The target is the hemin uptake protein HemP from Pseudomonadota, or possibly one domain of it: MPAHLPHPPPGRPDDATPAATSPAAPGPTPPRRLHSEQLFDGRPEVEITHGDAVYRLRRTALGKLILTK

The starting design is a 78-residue minibinder: SLSRSEIIQQVLGALPALIDAAEDKVLKKKKKNGDDDDDDDTISDDFNDFITKGIEAMLSAVESGLSPAAGIQAVINS

The predicted pose of the binder on its target:
């Protein structure tokens, strides 16, 4: 019998998930198409590690994407 | 069919490759044309525009069953 974790691996979706129960704001447009804002999943920034650099991607109030180091 | 999460994860995983492409195209262009900006401390509007277009292209490509790399190539070609 393969000994295996009955619990899923650490990092279950409910562990560090955006368990924010309330959406940030009312009135999201219905997603007919995927939009880049969905990469953020309600977060203000996404960090991108590449080699020895870390970039931060954020979205402005106008919906523009801004990449910073 | 592809789930939203899977599409998003593929695009997120390809972001380093998009950054590489942006650096190659945008920095090469600035070197060639004499730079107005100090070359050192800014992520230029052109760079961010490339990143924005690239993310949108990758989302569209993966939604259509292609790889994120196809989206990156499309922005390079534009």
């Amino acid at each position: 019998m393969p000994a295996h974790l009955p619990h899923p691996p650490p990092g279950r979706p409910d562990d560090a998930t955006p368990a924010a129960t309330s959406p940030a704001a009312p009135g999201p447009t219905p997603p007919r198409r995927l939009h880049s804002e969905q990469l953020f999943d309600g977060r203000p920034e996404v960090e991108i590690t590449h080699g020895d650099a870390v970039y931060r991607l954020r979205r402005t109030a106008l919906g523009k994407l801004i990449l910073t180091k | 069919s592809l789930s939203r999460s899977e599409i998003i994860q593929q695009v997120l995983g390809a972001l380093p490759a998009l950054i590489d492409a942006a650096e190659d195209k945008v920095l090469k262009k600035k070197k060639k044309n004499g730079d107005d900006d100090d070359d050192d401390d800014t992520i230029s509007d052109d760079f961010n525009d490339f990143i924005t277009k690239g993310i949108e292209a990758m989302l569209s490509a993966v939604e259509s069953g292609l790889s994120p790399a196809a989206g990156i190539q499309a922005v390079i070609n534009s």

The site on HemP includes a loop carrying Arg32 and Leu34, a short helix with Gln38 and Leu39, and strands bearing Ile48, His50, Tyr55, Leu65 and Leu67. The binder meets it with two helices and part of the loop between them. All the structures and binding effects here are computed, not measured, and may be mistaken.

With R4D and T52H, the binder's predicted association with the target improves. In the first helix, Asp4 keeps the old arginine's contact with the target's Leu34 and adds a salt bridge to its Arg32, replacing like charges with opposite ones. In the second helix, Thr52 only touched the target's Leu65, whereas His52 also hydrogen-bonds to that residue's backbone and reaches the neighboring Lys64. Either could help, and both are carried forward.

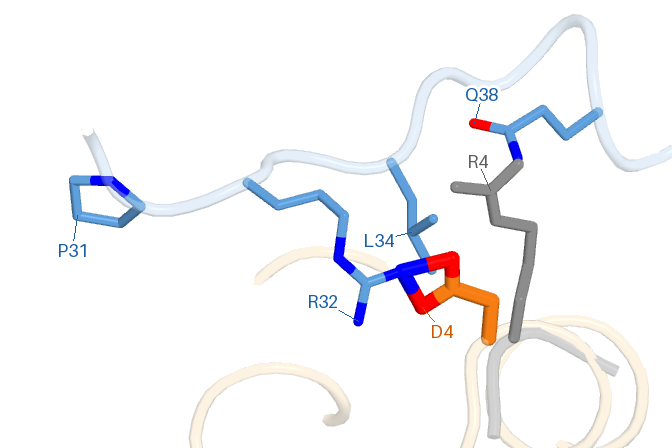
R4D beside the target's Arg32 and Leu34, with the old side chain in gray, the new one in orange and target residues in blue. Throughout, dashed lines are the polar contacts of just the one model drawn; the text follows the consensus of the predictions, so the two can differ.

Following L15Y, I19N, N48V and H52Y, the complex shows severely impaired binding in the prediction, and the mutant cannot be placed reliably. The binder's Leu15 and Ile19 covered the target's Ile48, with Ile19 also reaching His50, Tyr55 and Leu67. A bulky tyrosine and a polar asparagine may suit that largely hydrophobic patch poorly, while valine cannot make the binder's Asn48 side-chain hydrogen bond. No single culprit can be named, and all four are dropped.

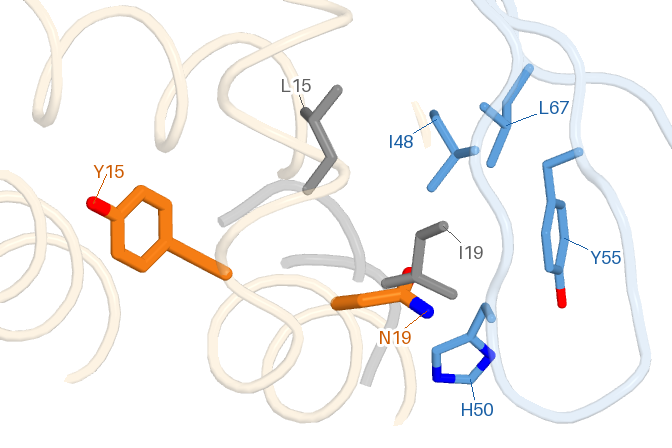
I19N and L15Y laid onto the earlier pose, near the target's Ile48, His50, Tyr55 and Leu67.

Making I8V, P16V and I43V within the binding region is predicted to strongly disfavor binding. Again no dependable pose emerges. Ile8 lay against the target's Leu34, Gln38 and Leu39, Pro16 against its Ile48, and Ile43 against its Tyr55, Leu67 and Thr68. Shortening two isoleucines and replacing a rigid proline may loosen the fit in several places at once. None is kept.

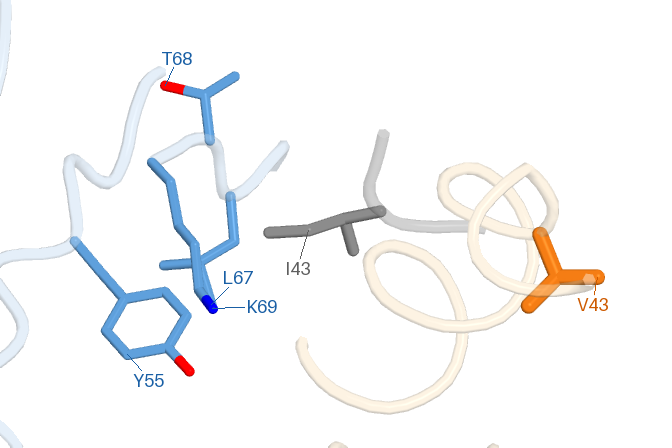
I43V laid onto the earlier pose, near the target's Tyr55, Leu67 and Thr68.

The binder is next changed by D4R, D20E, E56P and L66G, and what follows is a predicted impairment. Restoring Arg4 removes the salt bridge to the target's Arg32. Glu20 still touches the target's His50 but loses the hydrogen bond Asp20 made to it. Neither Pro56 nor Gly66 holds on to the target, though a proline could strain the second helix. The mutant is set aside.

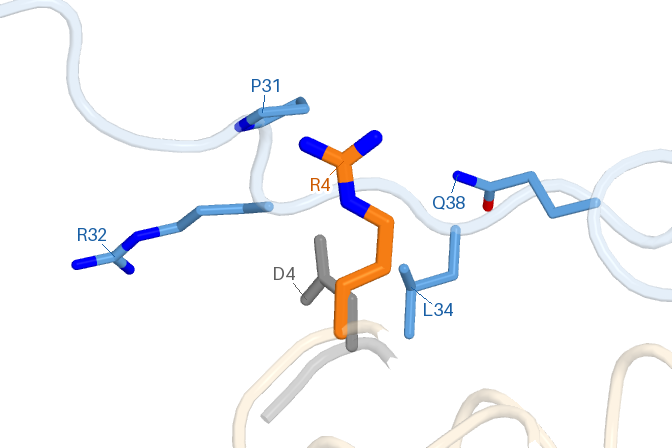
D4R beside the target's Arg32 and Leu34.

For H52E, the model expects binding to hold. Glu52 stays against the target's Leu65 but gives up the backbone hydrogen bond and the contact with Lys64, so those extras seem dispensable. With nothing gained, His52 stays.

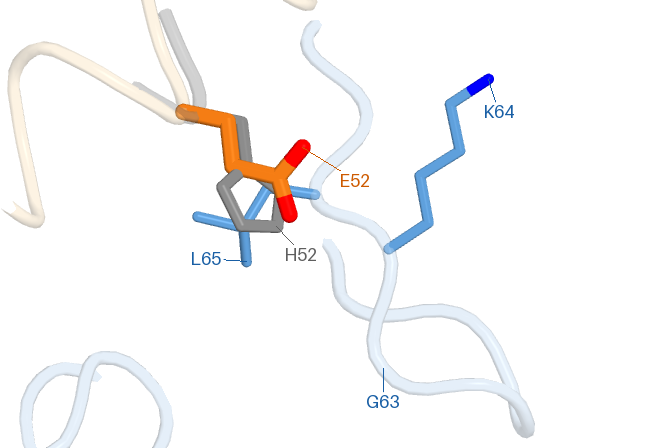
H52E beside the target's Lys64 and Leu65.

The binder with I43M is expected to bind about as avidly as the best design so far. This loop residue still touches the target's Tyr55, but trades side-chain contact with Leu67 and Thr68 for Lys69 and a backbone-to-backbone hydrogen bond with Leu67. The exchange appears even, and Ile43 remains.

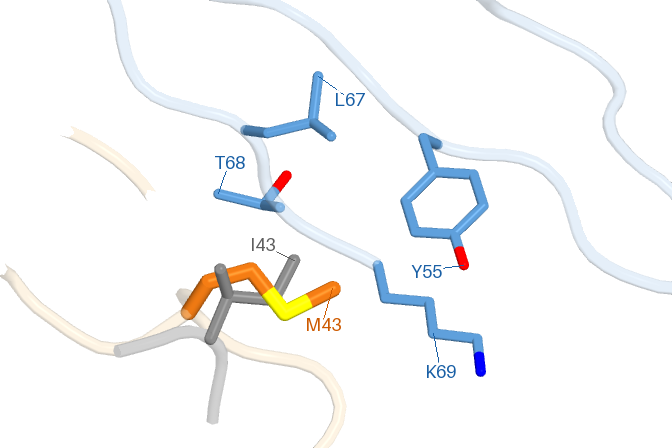
I43M among the target's Tyr55, Leu67, Thr68 and Lys69.

With E23L, the modelled association deteriorates sharply, leaving no trustworthy pose. Glu23, in the first helix, hydrogen-bonded to the target's Tyr55. A carboxylate is a good partner for a tyrosine hydroxyl, and leucine offers nothing comparable. Because this substitution comes alone, it is good evidence that the position matters. Glu23 is retained.

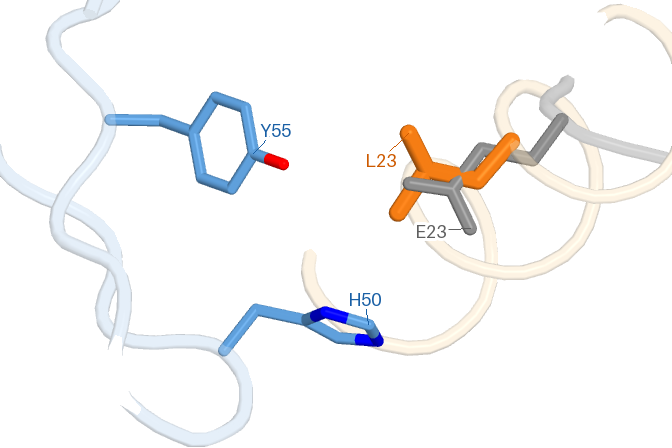
E23L near the target's His50 and Tyr55.

Following L2Q, N48Q and V62L, the complex shows improved predicted binding. Gln48 does what Asn48 did, touching the target's Ile66 and Leu67 and hydrogen-bonding to the Leu67 backbone. Binder positions 2 and 62 make no lasting contact before or after. The second helix does shift its contacts, with Leu59 gaining the target's Leu34 and His35 and His52 losing its hydrogen bond, but the cause of the gain is unclear. All three join the best design so far.

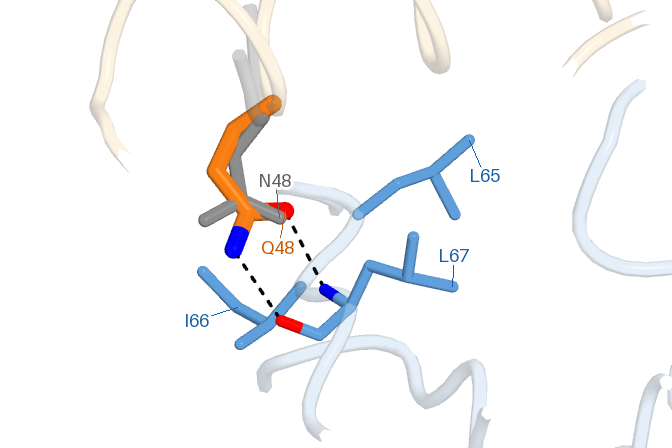
N48Q beside the target's Leu65, Ile66 and Leu67.

V11I, within the first helix's binding face, heavily disfavors binding in the model. Both valine and isoleucine rest against the target's Leu39, and the contacts elsewhere change too little to explain the drop. One possibility is that a snug pocket has no room for the extra carbon. Val11 stays.

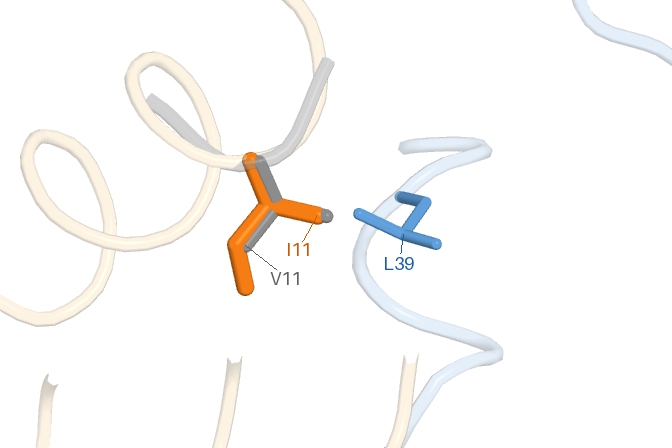
V11I beside the target's Leu39, with the old binder laid onto the new pose.

The binder is changed by F50L, S60D and E63A, all in the second helix, and predicted binding suffers. Glu63 hydrogen-bonded to the backbone of the target's Arg33 and Leu34, while Ala63 only grazes its Arg32. Asp60 loses the serine's faint contact with that arginine. Position 50 does not engage the target, though shrinking it could disturb the binder's own core. The blame cannot be divided, and the set is discarded.

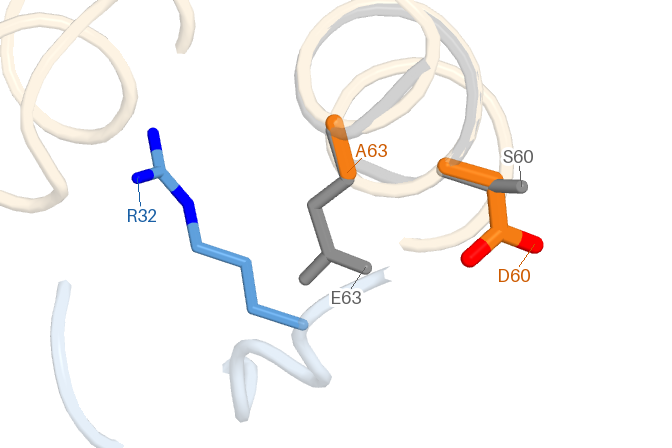
E63A and S60D near the target's Arg32, with the old binder laid onto the new pose.

For L12K, the model expects little change in binding. Leu12 touched the target's Leu39 and Val46. Lysine lets go of Val46 but keeps Leu39, hydrogen-bonds to its backbone and forms a salt bridge with the target's Asp41. The polar gains seem to offset the hydrophobic loss, and the mutant is not adopted.

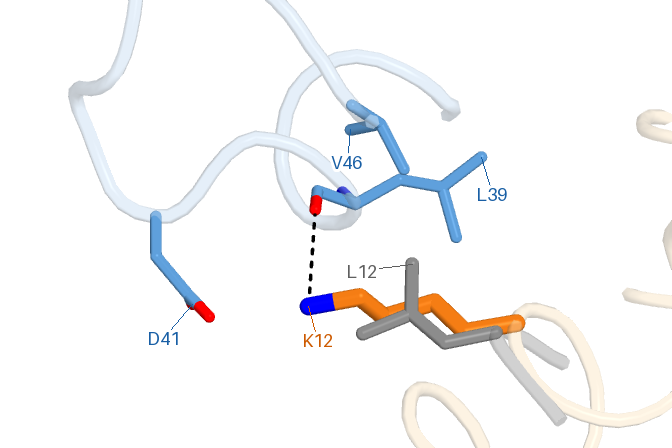
L12K among the target's Leu39, Asp41 and Val46.

The binder with D35E and D45P should, by prediction, bind as avidly as the best design so far. Neither the loop position 35 nor position 45 in the second helix engages the target in either form, which fits the flat result. Neither change is taken up.

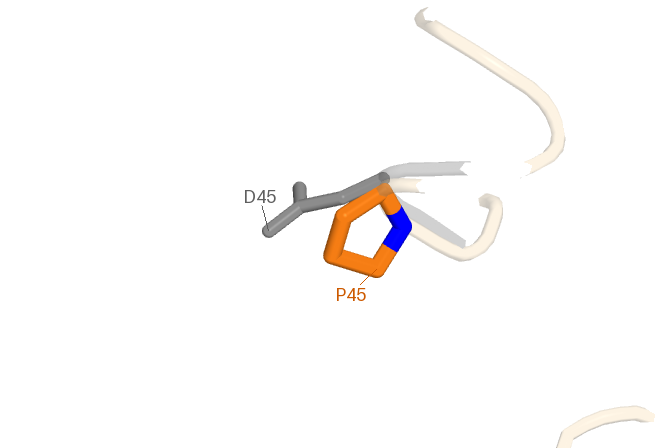
D45P, with no target residue close enough to be drawn.

With L12K and I43K together, the association is predicted to improve. Lys12 again bonds to the target's Leu39 backbone and Asp41. Lys43 abandons the isoleucine's contacts with the target's Tyr55, Leu67 and Thr68, and the binder's Thr42 takes over at Tyr55. Since L12K alone was neutral, the gain seems to need I43K, by itself or in partnership, perhaps because the loop settles differently. Both are carried forward.

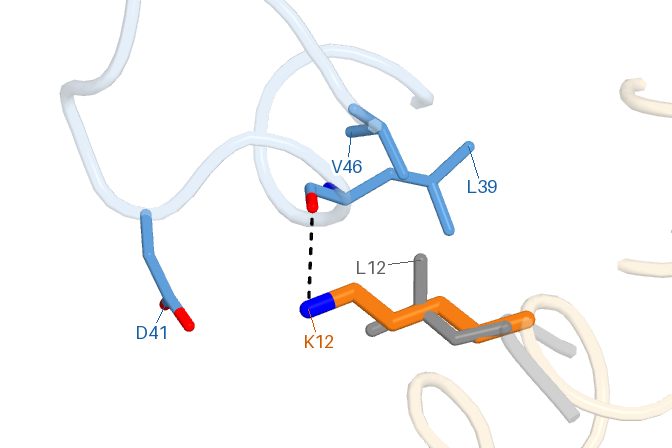
L12K with the target's Leu39, Asp41 and Val46.

Following E63A on its own, the complex shows better computed binding. Alanine gives up the glutamate's hydrogen bonds to the backbone of the target's Arg33 and Leu34, keeping only a contact with Arg32. Meanwhile the binder's Asp4 switches its salt bridge from the target's Arg33 to Arg32, and the backbone of the binder's Gln2 bonds to Arg32 too. The small side chain may let this target loop sit more comfortably. The earlier setback involving E63A may therefore reflect its companions or the different background. Ala63 is kept.

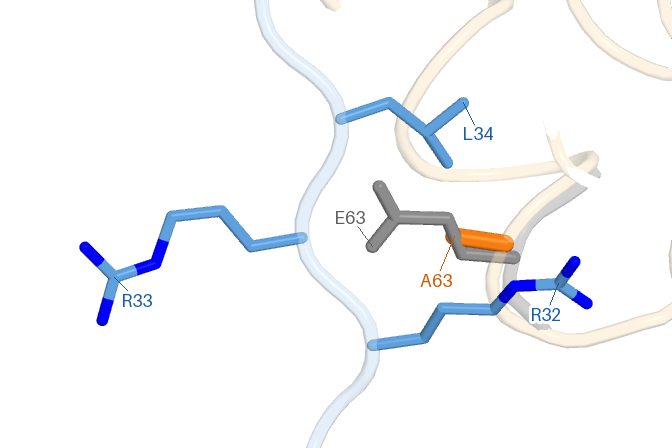
E63A beside the target's Arg32, Arg33 and Leu34.

K32E, in the binder's first helix, has a neutral influence on predicted binding. Neither side chain engages the target, so the charge reversal has little to act on. The binder keeps Lys32.

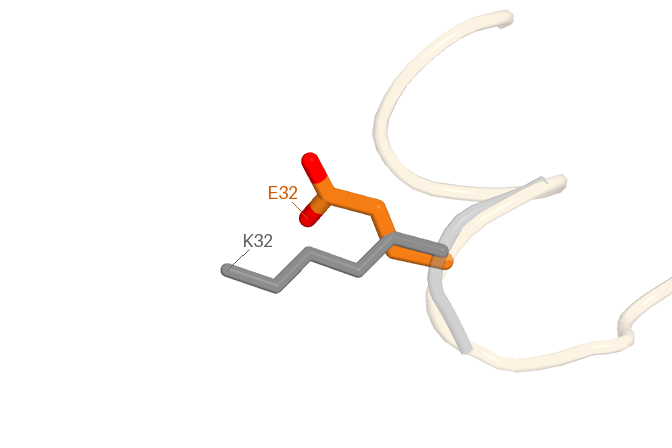
K32E, with no target residue near enough to be drawn.

The binder is changed by I7V, I8E, P16M and T42L. What follows is a large predicted impairment, with no reliable pose. Ile7 and Ile8 both touched the target's Leu34, Pro16 its Ile48 and His50, and Thr42 its Tyr55 and Thr68. Putting a charge at position 8, between the target's Leu34 and Leu39, is a plausible cause but is not isolated. All four are dropped.

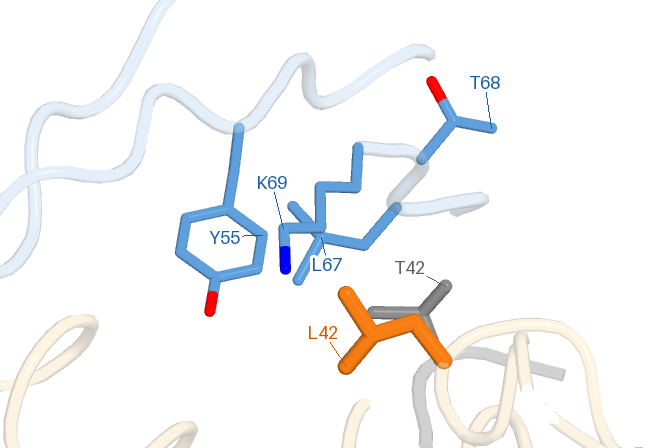
T42L near the target's Tyr55, Leu67, Thr68 and Lys69.

For I7V, E23A and D40T, the model expects binding to fall steeply. Val7 still reaches the target's Leu34, although the binder's Ile8 no longer does, and Thr40 loses the aspartate's contact with the target's Lys69. Ala23 cannot hydrogen-bond to the target's Tyr55, which echoes E23L and makes it the leading suspect. The mutant goes no further.

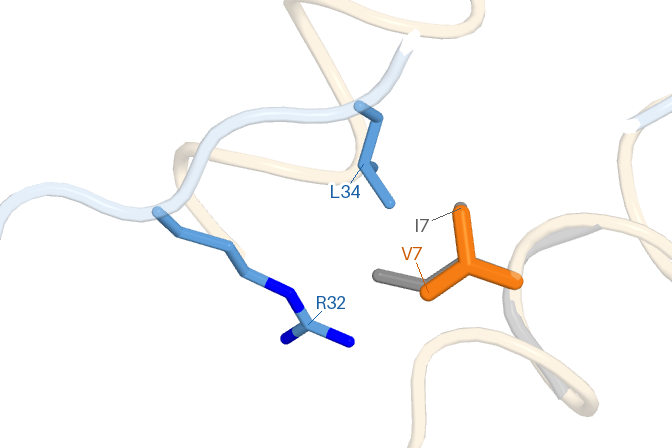
I7V beside the target's Arg32 and Leu34.

The binder with A14S, D35E, D36P and D37P is expected to bind more avidly than the best design so far. None of these positions holds on to the target before or after, so the contacts do not explain the gain. The two prolines might stiffen the binder's acidic loop. All four are kept.

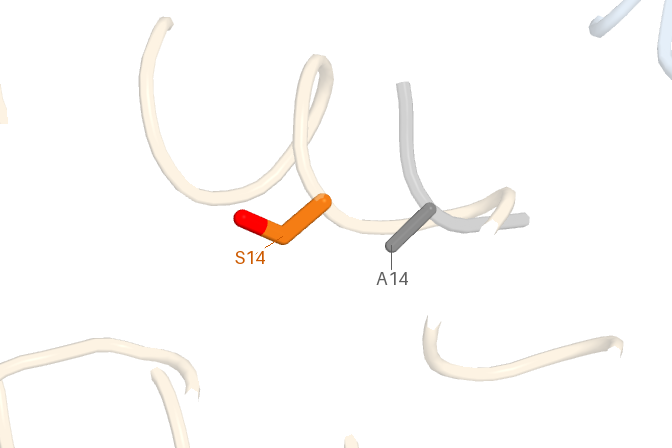
A14S, with no target residue close enough to be drawn.

That mutant is the best overall, with a confidently modelled interface and far better predicted binding than the start. It carries L2Q, R4D, L12K, A14S, D35E, D36P, D37P, I43K, N48Q, T52H, V62L and E63A.

Its sequence is: SQSDSEIIQQVKGSLPALIDAAEDKVLKKKKKNGEPPDDDDTKSDDFQDFIHKGIEAMLSALASGLSPAAGIQAVINS

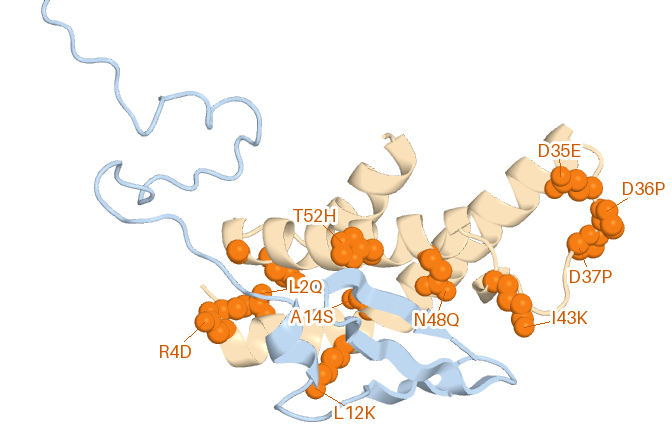
The whole final complex, with the target in pale blue, the binder in pale orange and side chains that differ from the start as orange spheres.

Against HemP, the predictions favor a closely fitted hydrophobic face. The binder's Ile7, Ile8 and Val11 cover the target's Leu34 and Leu39, while Leu15, Pro16 and Ile19 cover the patch around its Ile48, His50 and Tyr55. From the second helix, Phe47, Ile51 and Ile55 meet the target's Leu65 and Leu67. Around that face, the predictions favor a glutamate at binder position 23 for the target's Tyr55, an aspartate at 20 for its His50, and an amide at 48 for its Leu67 backbone. Near the target's Arg32 they favor an acid at position 4 and a small residue at 63. Lysine at 12, facing the target's Asp41, is favored when paired with lysine at 43, and position 52 accepts histidine or glutamate.

The clearest things to avoid are removing the hydrogen-bonding partner at position 23 and enlarging Val11, even by one carbon. The predictions also warn against polar or resized side chains across the first helix's hydrophobic face, though that evidence comes from substitutions made in groups.